The target is a carrier domain-containing protein from Chloroflexota, possibly a single domain of the full protein. Its binding site is a mostly helical surface with some loop residues, and the binder is a nanobody (VHH).

Target sequence: MDRTKELTNFVESELAKGRKSNIKPDDDLLSEGIIDSLGILQLVSFIEEKFNIQVDDEDVVLENFQSIASLNNFLSAK

Starting nanobody: QVQLVESGGGLVQAGGSLRLSCAASGSISRFGVMGWYRQAPGKQRELVAAITRSGLTLYADSVKGRFTLSRDNAKNTVYLQMNSLKPEDTAVYYCNVIRNREYWGQGTQVTVSS

Predicted structure:
């Protein structure tokens, strides 16, 4: 299942809060400061509520949260 | 409409402990990242700790190992256990819920004397 649009909309509206728009799937969310540690928690909370997918402590790693594409791939494997 | 009721602040000696509670009521009870911020006089408000509904936690570096945040989803209440308190922890502590917009409590004063 492709969740790219929903993830992008959430990150742009709730985490970036006008600092960045037109986020592309491969944009580096972490190194560009688009999301921080609290942003990751907010994103996890959104994912669990919206998609009914559990995100465990061990899933919260750079490889999964670095971009919308990485996150979408991770969620598709769940 | 959302209400946040904070309790547990007070005066304590350095090295001591306090337990803060924040009960959330109203339409916000089923969601969000809940947590605590603090603001000392002349300082910016800073994140202390946050927890998701599923229990994933985040702590500020300055409190890691000393503070523990836990959540009781049935009561929509979060608890901040503050151990090994230092004078630098003196601040007003604010309960917070984050969703479409942030919801804040009135704050509870924590004073740590040397």
């Amino acid at each position: 299942m492709d969740r790219t649009k929903e993830l992008t909309n959430f990150v742009e509206s709730e985490l970036a809060k006008g600092r960045k728009s037109n986020i592309k799937p491969d944009d580096d969310l972490l190194s560009e400061g688009i999301i921080d540690s609290l942003g990751i928690l907010q994103l996890v909370s959104f994912i669990e509520e919206k998609f009914n997918i559990q995100v465990d402590d061990e899933d919260v790693v750079l490889e999964n949260f670095q971009s919308i594409a990485s996150l979408n791939n991770f969620l598709s494997a769940k | 409409q959302v209400q946040l009721v904070e309790s547990g602040g007070g005066l304590v000696q350095a090295g001591g402990s306090l337990r803060l509670s924040c009960a959330a009521s109203g339409s916000i009870s089923r969601f969000g990242v809940m947590g605590w911020y603090r603001q000392a006089p002349g300082k910016q408000r800073e994140l202390v700790a946050a927890i998701t509904r599923s229990g994933l936690t985040l702590y500020a570096d300055s409190v890691k190992g000393r503070f523990t945040l836990s959540r009781d989803n049935a009561k929509n209440t979060v608890y901040l256990q503050m151990n090994s308190l230092k004078p630098e922890d003196t601040a007003v502590y604010y309960c917070n819920v984050i969703r479409n917009r942030e919801y804040w409590g009135q704050g509870t004063q924590v004073t740590v004397s040397s």

The target's helices supply hydrophobic L38, L41 and V44, polar S37, Q42 and S45, and acidic E14, E48, E49 and D57. Its loops add V55, D56 and V60. Numbering runs sequentially along each chain, without an antibody scheme. All structures and binding outcomes here are computed, not measured.

Each mutant carries replacements in the nanobody and is compared with the working design, the best one so far.

## Mutant 1: V33F

Problem: V33, in CDR1, rests against target L41 and Q42. What does V33F do?

Solution: The mutant is predicted to bind much more weakly. No reliable binding pose emerges, possibly because the ring needs more room than this spot offers.

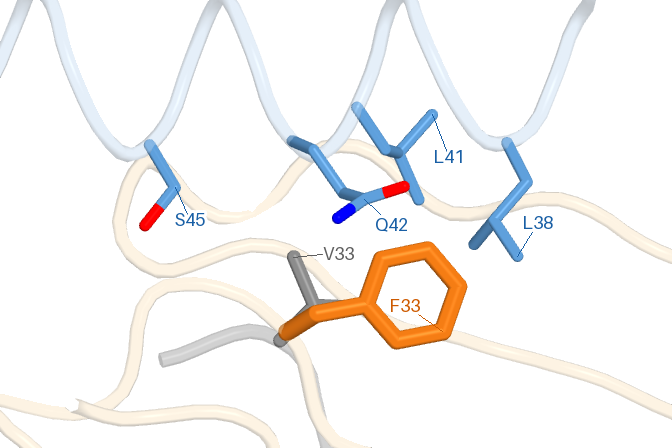
V33F overlaid on the earlier pose near target L38, L41, Q42 and S45, with the old side chain gray, the new one orange and target residues blue. Dashes in these pictures mark polar contacts in a single prediction; the text counts only contacts that most of the models share.

## Mutant 2: V33N, R99H

Problem: V33 meets target L41 and Q42, while R99 in CDR3 forms a salt bridge with target E49. How do V33N and R99H fare?

Solution: Predicted binding is weaker, and the pose is uncertain. Asparagine may suit the target leucine poorly, and mostly neutral histidine is unlikely to keep the salt bridge.

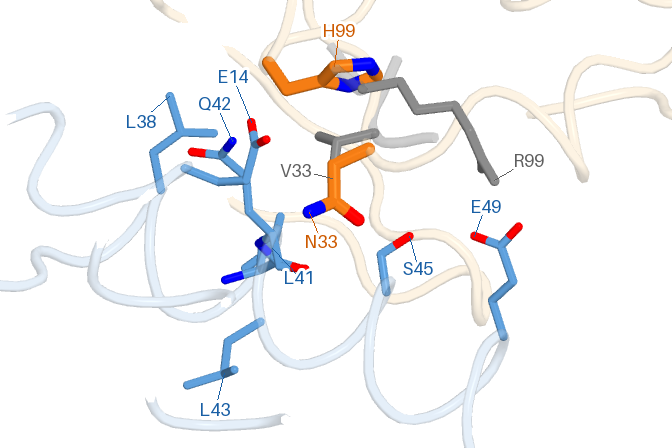
V33N and R99H overlaid on the earlier pose near target L41, Q42 and E49.

## Mutant 3: V33T

Problem: V33T puts a hydroxyl in place of a methyl beside target L41 and Q42. What follows?

Solution: Predicted binding is far weaker, with no dependable pose. Since threonine has nearly the shape of valine, the position probably needs hydrophobic character as well as a compact size.

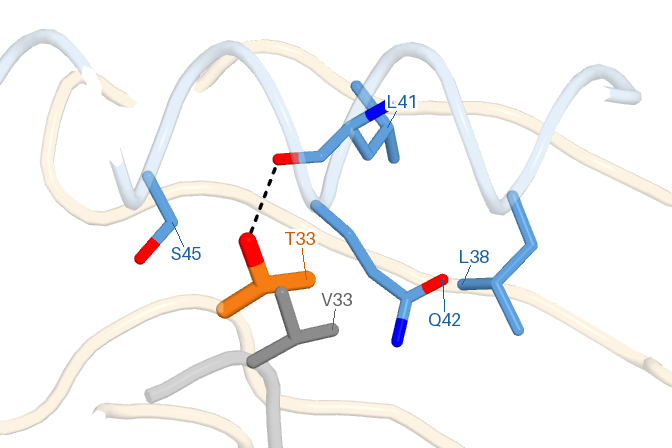
V33T beside target L38, L41, Q42 and S45.

## Mutant 4: T52D, I98Q, N100D

Problem: T52 in CDR2 contacts target L41. In CDR3, I98 lies against target L38 and Q42, and N100 grazes target E14. What comes of T52D, I98Q and N100D?

Solution: This mutant is predicted to bind much more weakly, and its contacts are unresolved. Adding negative charge near an acidic surface and making a leucine contact polar could both contribute.

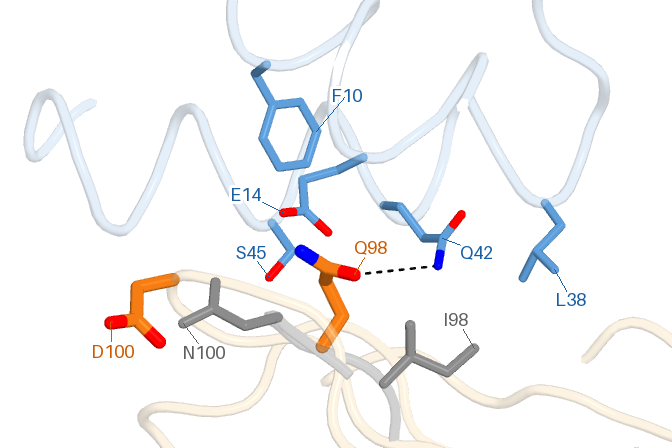
I98Q and N100D with target E14, L38 and Q42.

## Mutant 5: I51F, E102W

Problem: I51 in CDR2 only brushes target L41, as E102 in CDR3 does target K17. What is the effect of I51F and E102W?

Solution: Predicted binding is much weaker, and the nanobody cannot be placed reliably. The faint original contacts do not explain this, though the bulky rings might distort the loops.

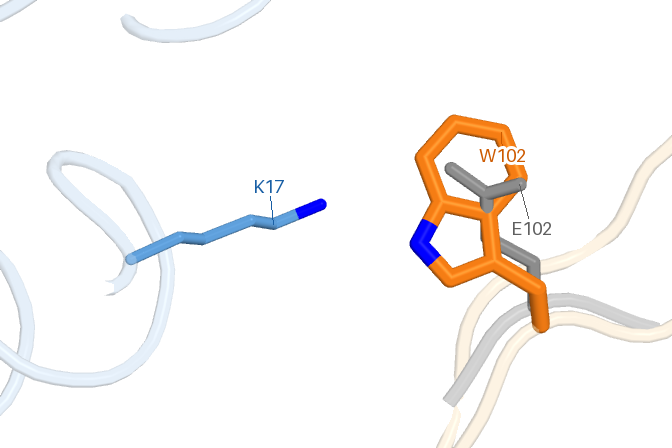
E102W overlaid on the earlier pose near target K17.

## Mutant 6: F31N, N100L

Problem: F31 in CDR1 has no consistent target partner, and N100 just reaches target E14. How does the nanobody respond to F31N and N100L?

Solution: It is predicted to bind more weakly. The pose is uncertain, and the old contacts offer no clear cause.

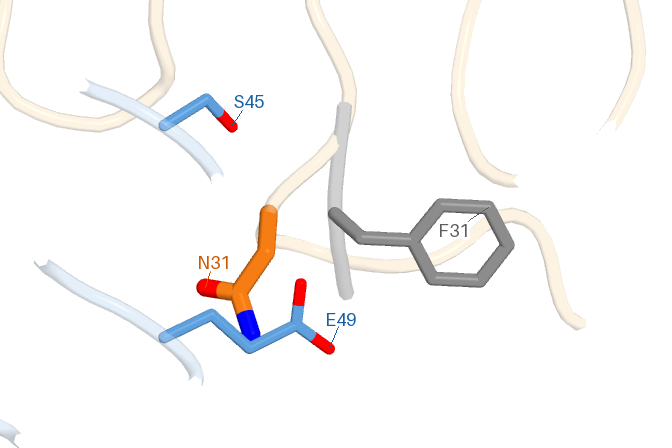
F31N overlaid on the earlier pose near target S45 and E49.

## Mutant 7: L56W, I98N

Problem: L56 in CDR2 sits among target L41, V44, D57 and V60, and I98 covers target L38 and Q42. What do L56W and I98N do?

Solution: Predicted binding is far weaker, without a trustworthy pose. Tryptophan may crowd its neighbours, while asparagine may leave target L38 without a hydrophobic partner.

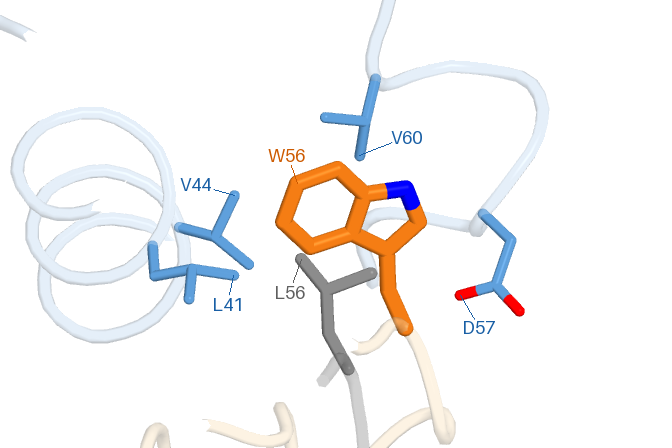
L56W among target L41, V44, D57 and V60.

## Mutant 8: L58K, N100D

Problem: L58 in CDR2 leans on target S37, L38 and L41, and N100 skims target E14. What happens with L58K and N100D?

Solution: The mutant is predicted to bind much more weakly and has no clear pose. Lysine plausibly brings charge onto the target's leucines, and aspartate may repel target E14.

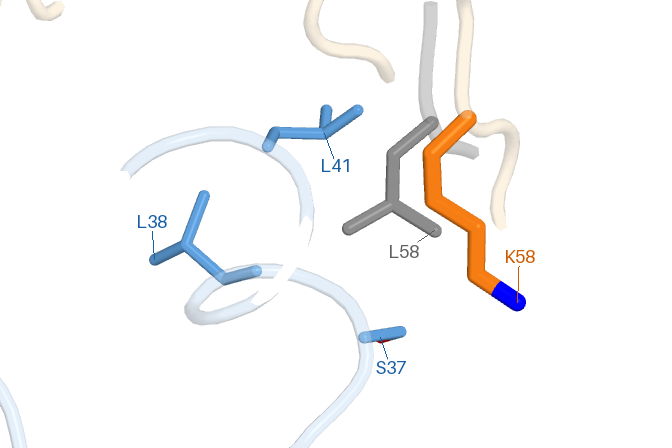
L58K beside target S37, L38 and L41.

## Mutant 9: G32A, T52M, I98Y

Problem: G32 in CDR1 grazes target S45, T52 meets target L41, and I98 meets target L38 and Q42. How do G32A, T52M and I98Y fare?

Solution: Together they give much weaker predicted binding, with unresolved contacts. Each replacement adds bulk, so crowding is plausible, but none can be singled out.

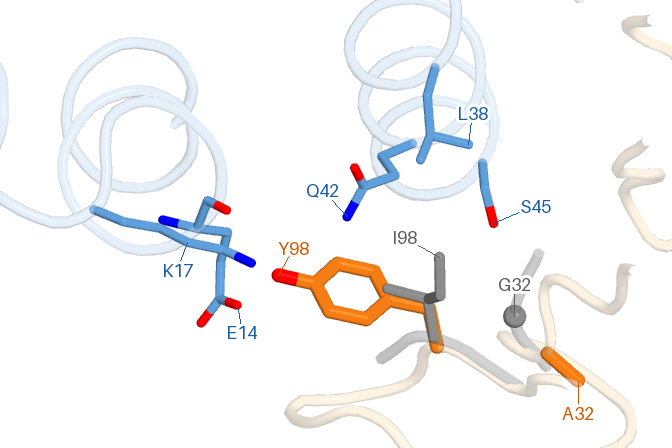
I98Y and G32A overlaid on the earlier pose near target L38, Q42 and S45.

## Mutant 10: F31N, L56I, T57S

Problem: F31 lacks a regular partner, L56 contacts target L41, V44, D57 and V60, and its neighbour T57 brushes target L41. What results from F31N, L56I and T57S?

Solution: The mutant is predicted to bind more tightly and becomes the working design. I56 now lies against target V55 and V60, N31 has no lasting contact, and S57 still only brushes target L41. Nanobody framework residue L47 loses its contact with target L38. Isoleucine's branching may suit the target's loop valines, although its effect is not isolated.

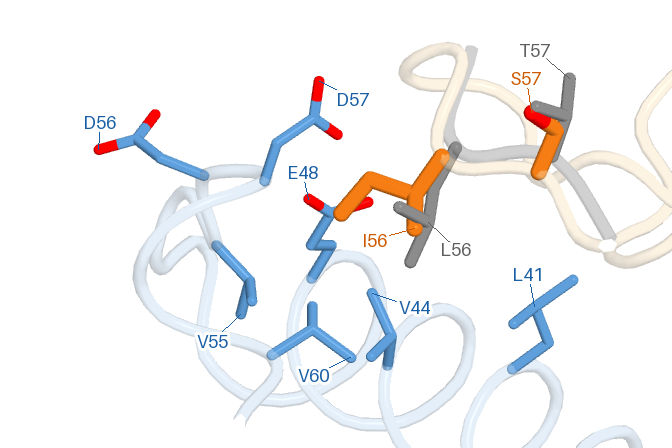
L56I and T57S with target L41, V44, V55, D57 and V60.

## Mutant 11: V33Y

Problem: In the new working design, V33 still touches target L41 and Q42. What does V33Y bring?

Solution: Predicted binding is far weaker, and no credible pose appears. As with phenylalanine, the ring is probably too large for this spot on the target helix.

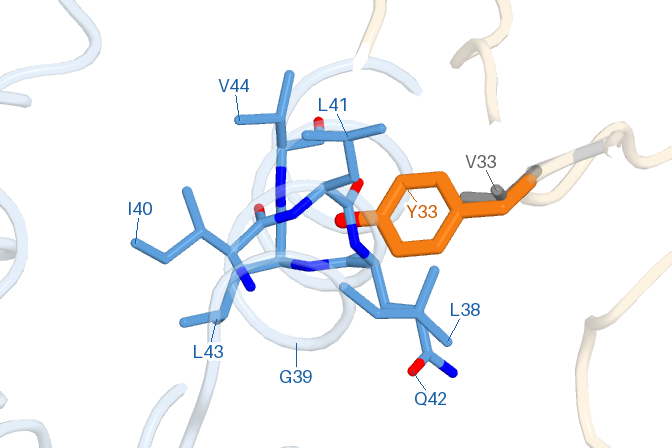
V33Y overlaid on the earlier pose near target L38, L41 and Q42.

## Mutant 12: S54R, L58M

Problem: S54 in CDR2 hydrogen-bonds to target E48, and L58 rests on target S37 and L41. What do S54R and L58M change?

Solution: The mutant is predicted to bind more weakly. R54 lies along target E48 and Q54, forming a salt bridge with the first and a hydrogen bond with the second, while M58 keeps leucine's partners. These contacts do not explain the loss, though ordering long, flexible side chains may carry a cost.

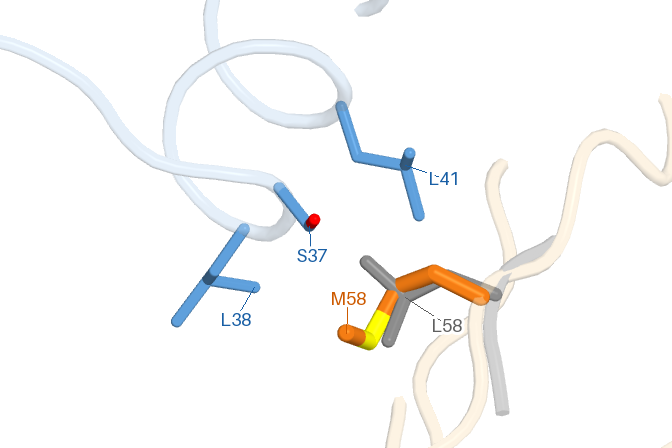
L58M beside target S37, L38 and L41.

## Mutant 13: N31F, T52I

Problem: N31 makes no persistent contact, and T52 sits against target L41. What happens when N31F restores phenylalanine alongside T52I?

Solution: Predicted binding is stronger, and both replacements enter the working design. I52 reaches target L41, V44 and S45, while F31 has no regular partner. I56 loses contact with target V55 and V60, and L58 with target L41. Isoleucine probably suits the hydrophobic helix face better than threonine, though N31F may also contribute.

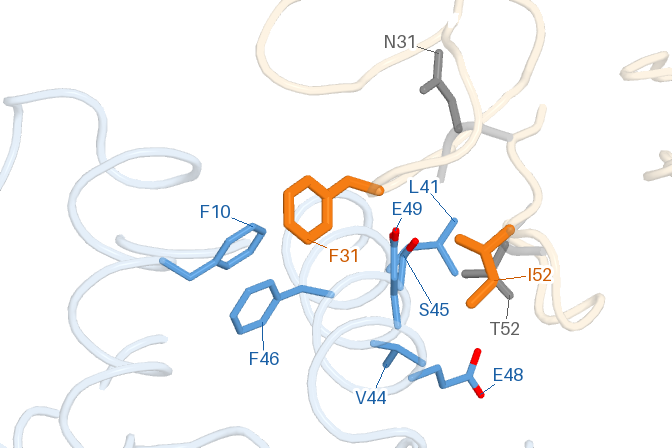
T52I and N31F with target L41, V44, S45 and E49.

## Mutant 14: S29V

Problem: S29 in CDR1 has no sustained contact with the target. What does S29V do?

Solution: The mutant is predicted to bind more tightly, so S29V is carried forward. V29 has no regular partner either, but F31 gains a backbone hydrogen bond to target S45 and rests on target E49. I56 trades contact with target L41 for target D57, and I52 loses target S45. The effect seems indirect, perhaps through the shape of CDR1.

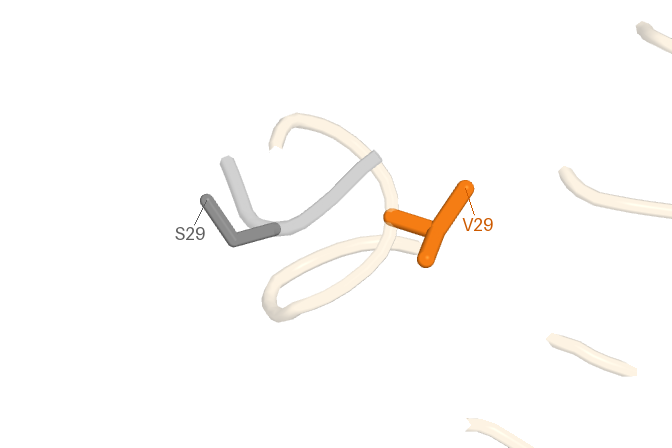
S29V, with no target residue near enough to be drawn.

## Mutant 15: I56K, L58Q

Problem: In the working design, I56 meets target D57 and V60, and L58 meets target S37 and L38. How do I56K and L58Q fare?

Solution: Predicted binding is much weaker, and the pose is unreliable. Lysine could in principle pair with target D57, but losing hydrophobic partners for target V60 and L38 likely matters more.

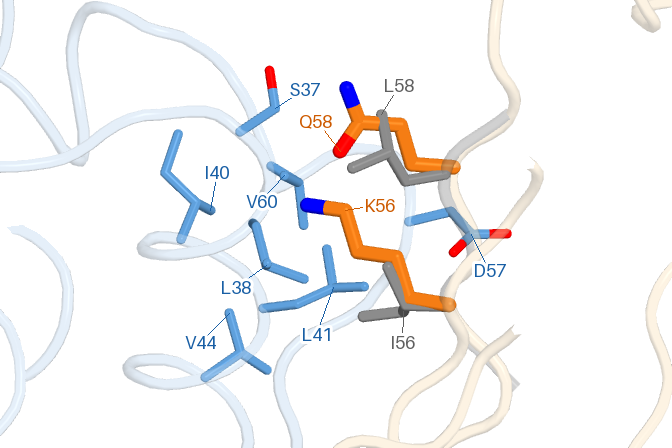
I56K and L58Q overlaid on the earlier pose near target S37, L38, D57 and V60.

## Mutant 16: I52R, N100D

Problem: I52 presses against target L41 and V44, and N100 lightly touches target E14. What follows from I52R and N100D?

Solution: The nanobody is predicted to bind far more weakly, with no clear placement. Long, charged arginine probably suits the hydrophobic patch poorly. N100D may share the responsibility, but it is never tried alone.

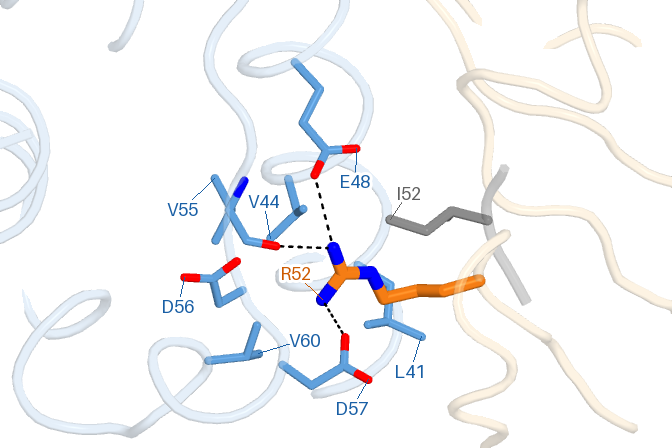
I52R near target L41, V44, E48 and V60.

## Mutant 17: I52M

Problem: I52M keeps the side chain facing target L41 and V44 hydrophobic but removes its branch. What is the result?

Solution: Predicted binding is much weaker, and the contacts cannot be assigned. Hydrophobicity alone appears insufficient here. Isoleucine and the original threonine both branch next to the backbone, a shape that may fit better than a longer, flexible chain.

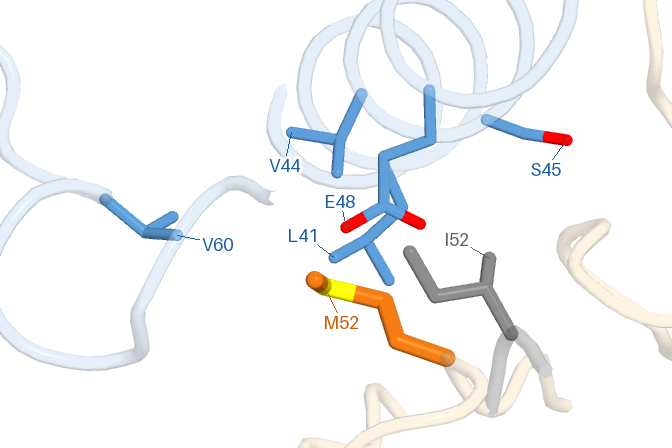
I52M with target L41, V44, S45, E48 and V60.

## Mutant 18: I52M, R99N

Problem: I52 contacts target L41 and V44, and R99 pairs with target E49. What if I52M comes with R99N?

Solution: This mutant is also predicted to bind much more weakly, without a dependable pose. Asparagine cannot form the salt bridge, but I52M alone gives a large predicted loss, so the cost of R99N is unclear.

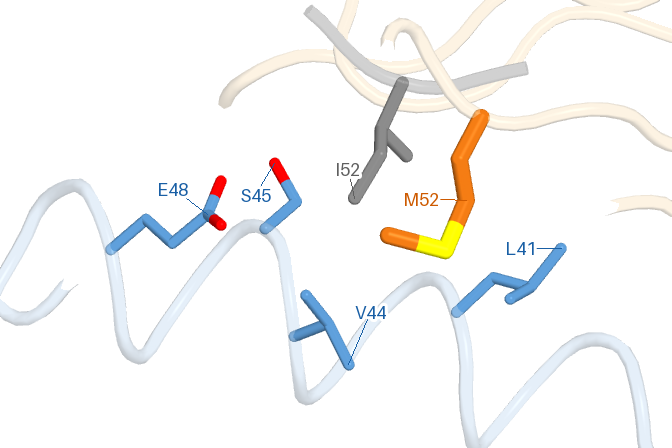
I52M beside target L41, V44, S45 and E48.

## Mutant 19: L58G, R99H, R101G

Problem: L58 covers target S37 and L38, R99 pairs with target E49, and R101 in CDR3 has no consistent partner. What do L58G, R99H and R101G do?

Solution: Predicted binding is far weaker, and the pose is unresolved. Lost hydrophobic contact, reduced positive charge and looser loops are all possible causes.

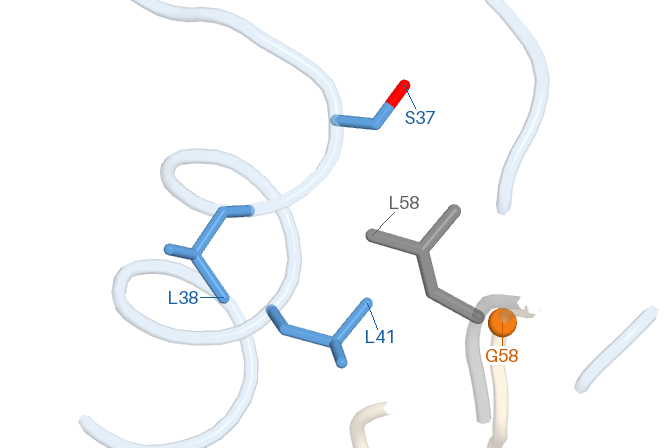
L58G overlaid on the earlier pose near target S37, L38 and L41.

## The final design

The best design is mutant 14, which differs from the start by S29V, T52I, L56I and T57S. It is predicted to bind much more tightly than the starting nanobody, and its interface is modelled with confidence.

Final sequence: QVQLVESGGGLVQAGGSLRLSCAASGSIVRFGVMGWYRQAPGKQRELVAAIIRSGISLYADSVKGRFTLSRDNAKNTVYLQMNSLKPEDTAVYYCNVIRNREYWGQGTQVTVSS

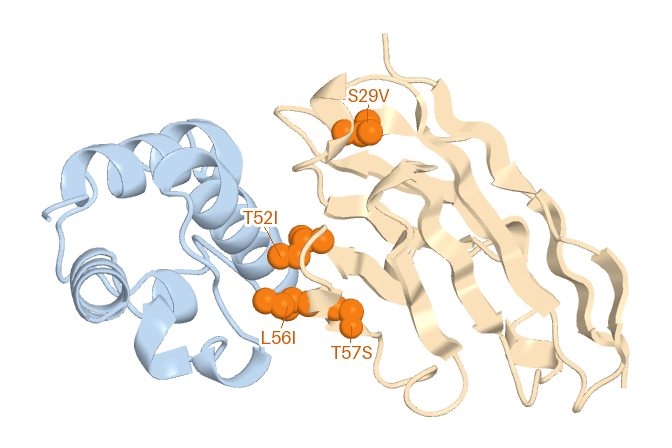
The whole final complex, with the target pale blue, the nanobody pale orange and side chains that differ from the start as orange spheres.

## What this target wants from a binder

The predictions favor branched hydrophobic side chains at the center of the site. Nanobody V33 covers target L41 and Q42, I52 covers target L41 and V44, and I56 meets target D57 and V60. Nanobody L58 and I98 share target L38 and also reach target S37 and Q42, respectively.

Around this center, the favored design has a small hydrogen-bond donor, S54, for target E48 and a positive side chain, R99, for target E49. Nanobody F31 rests on both glutamates and hydrogen-bonds through its backbone to target S45, an arrangement that valine at nanobody position 29 may support.

The predictions argue most clearly against aromatic or polar side chains at nanobody position 33 and methionine at 52. Combined replacements also suggest, less directly, avoiding charge at nanobody position 52, polar or charged groups at 56, 58 and 98, large rings at 56 and 98, aspartate at 100 and the loss of R99.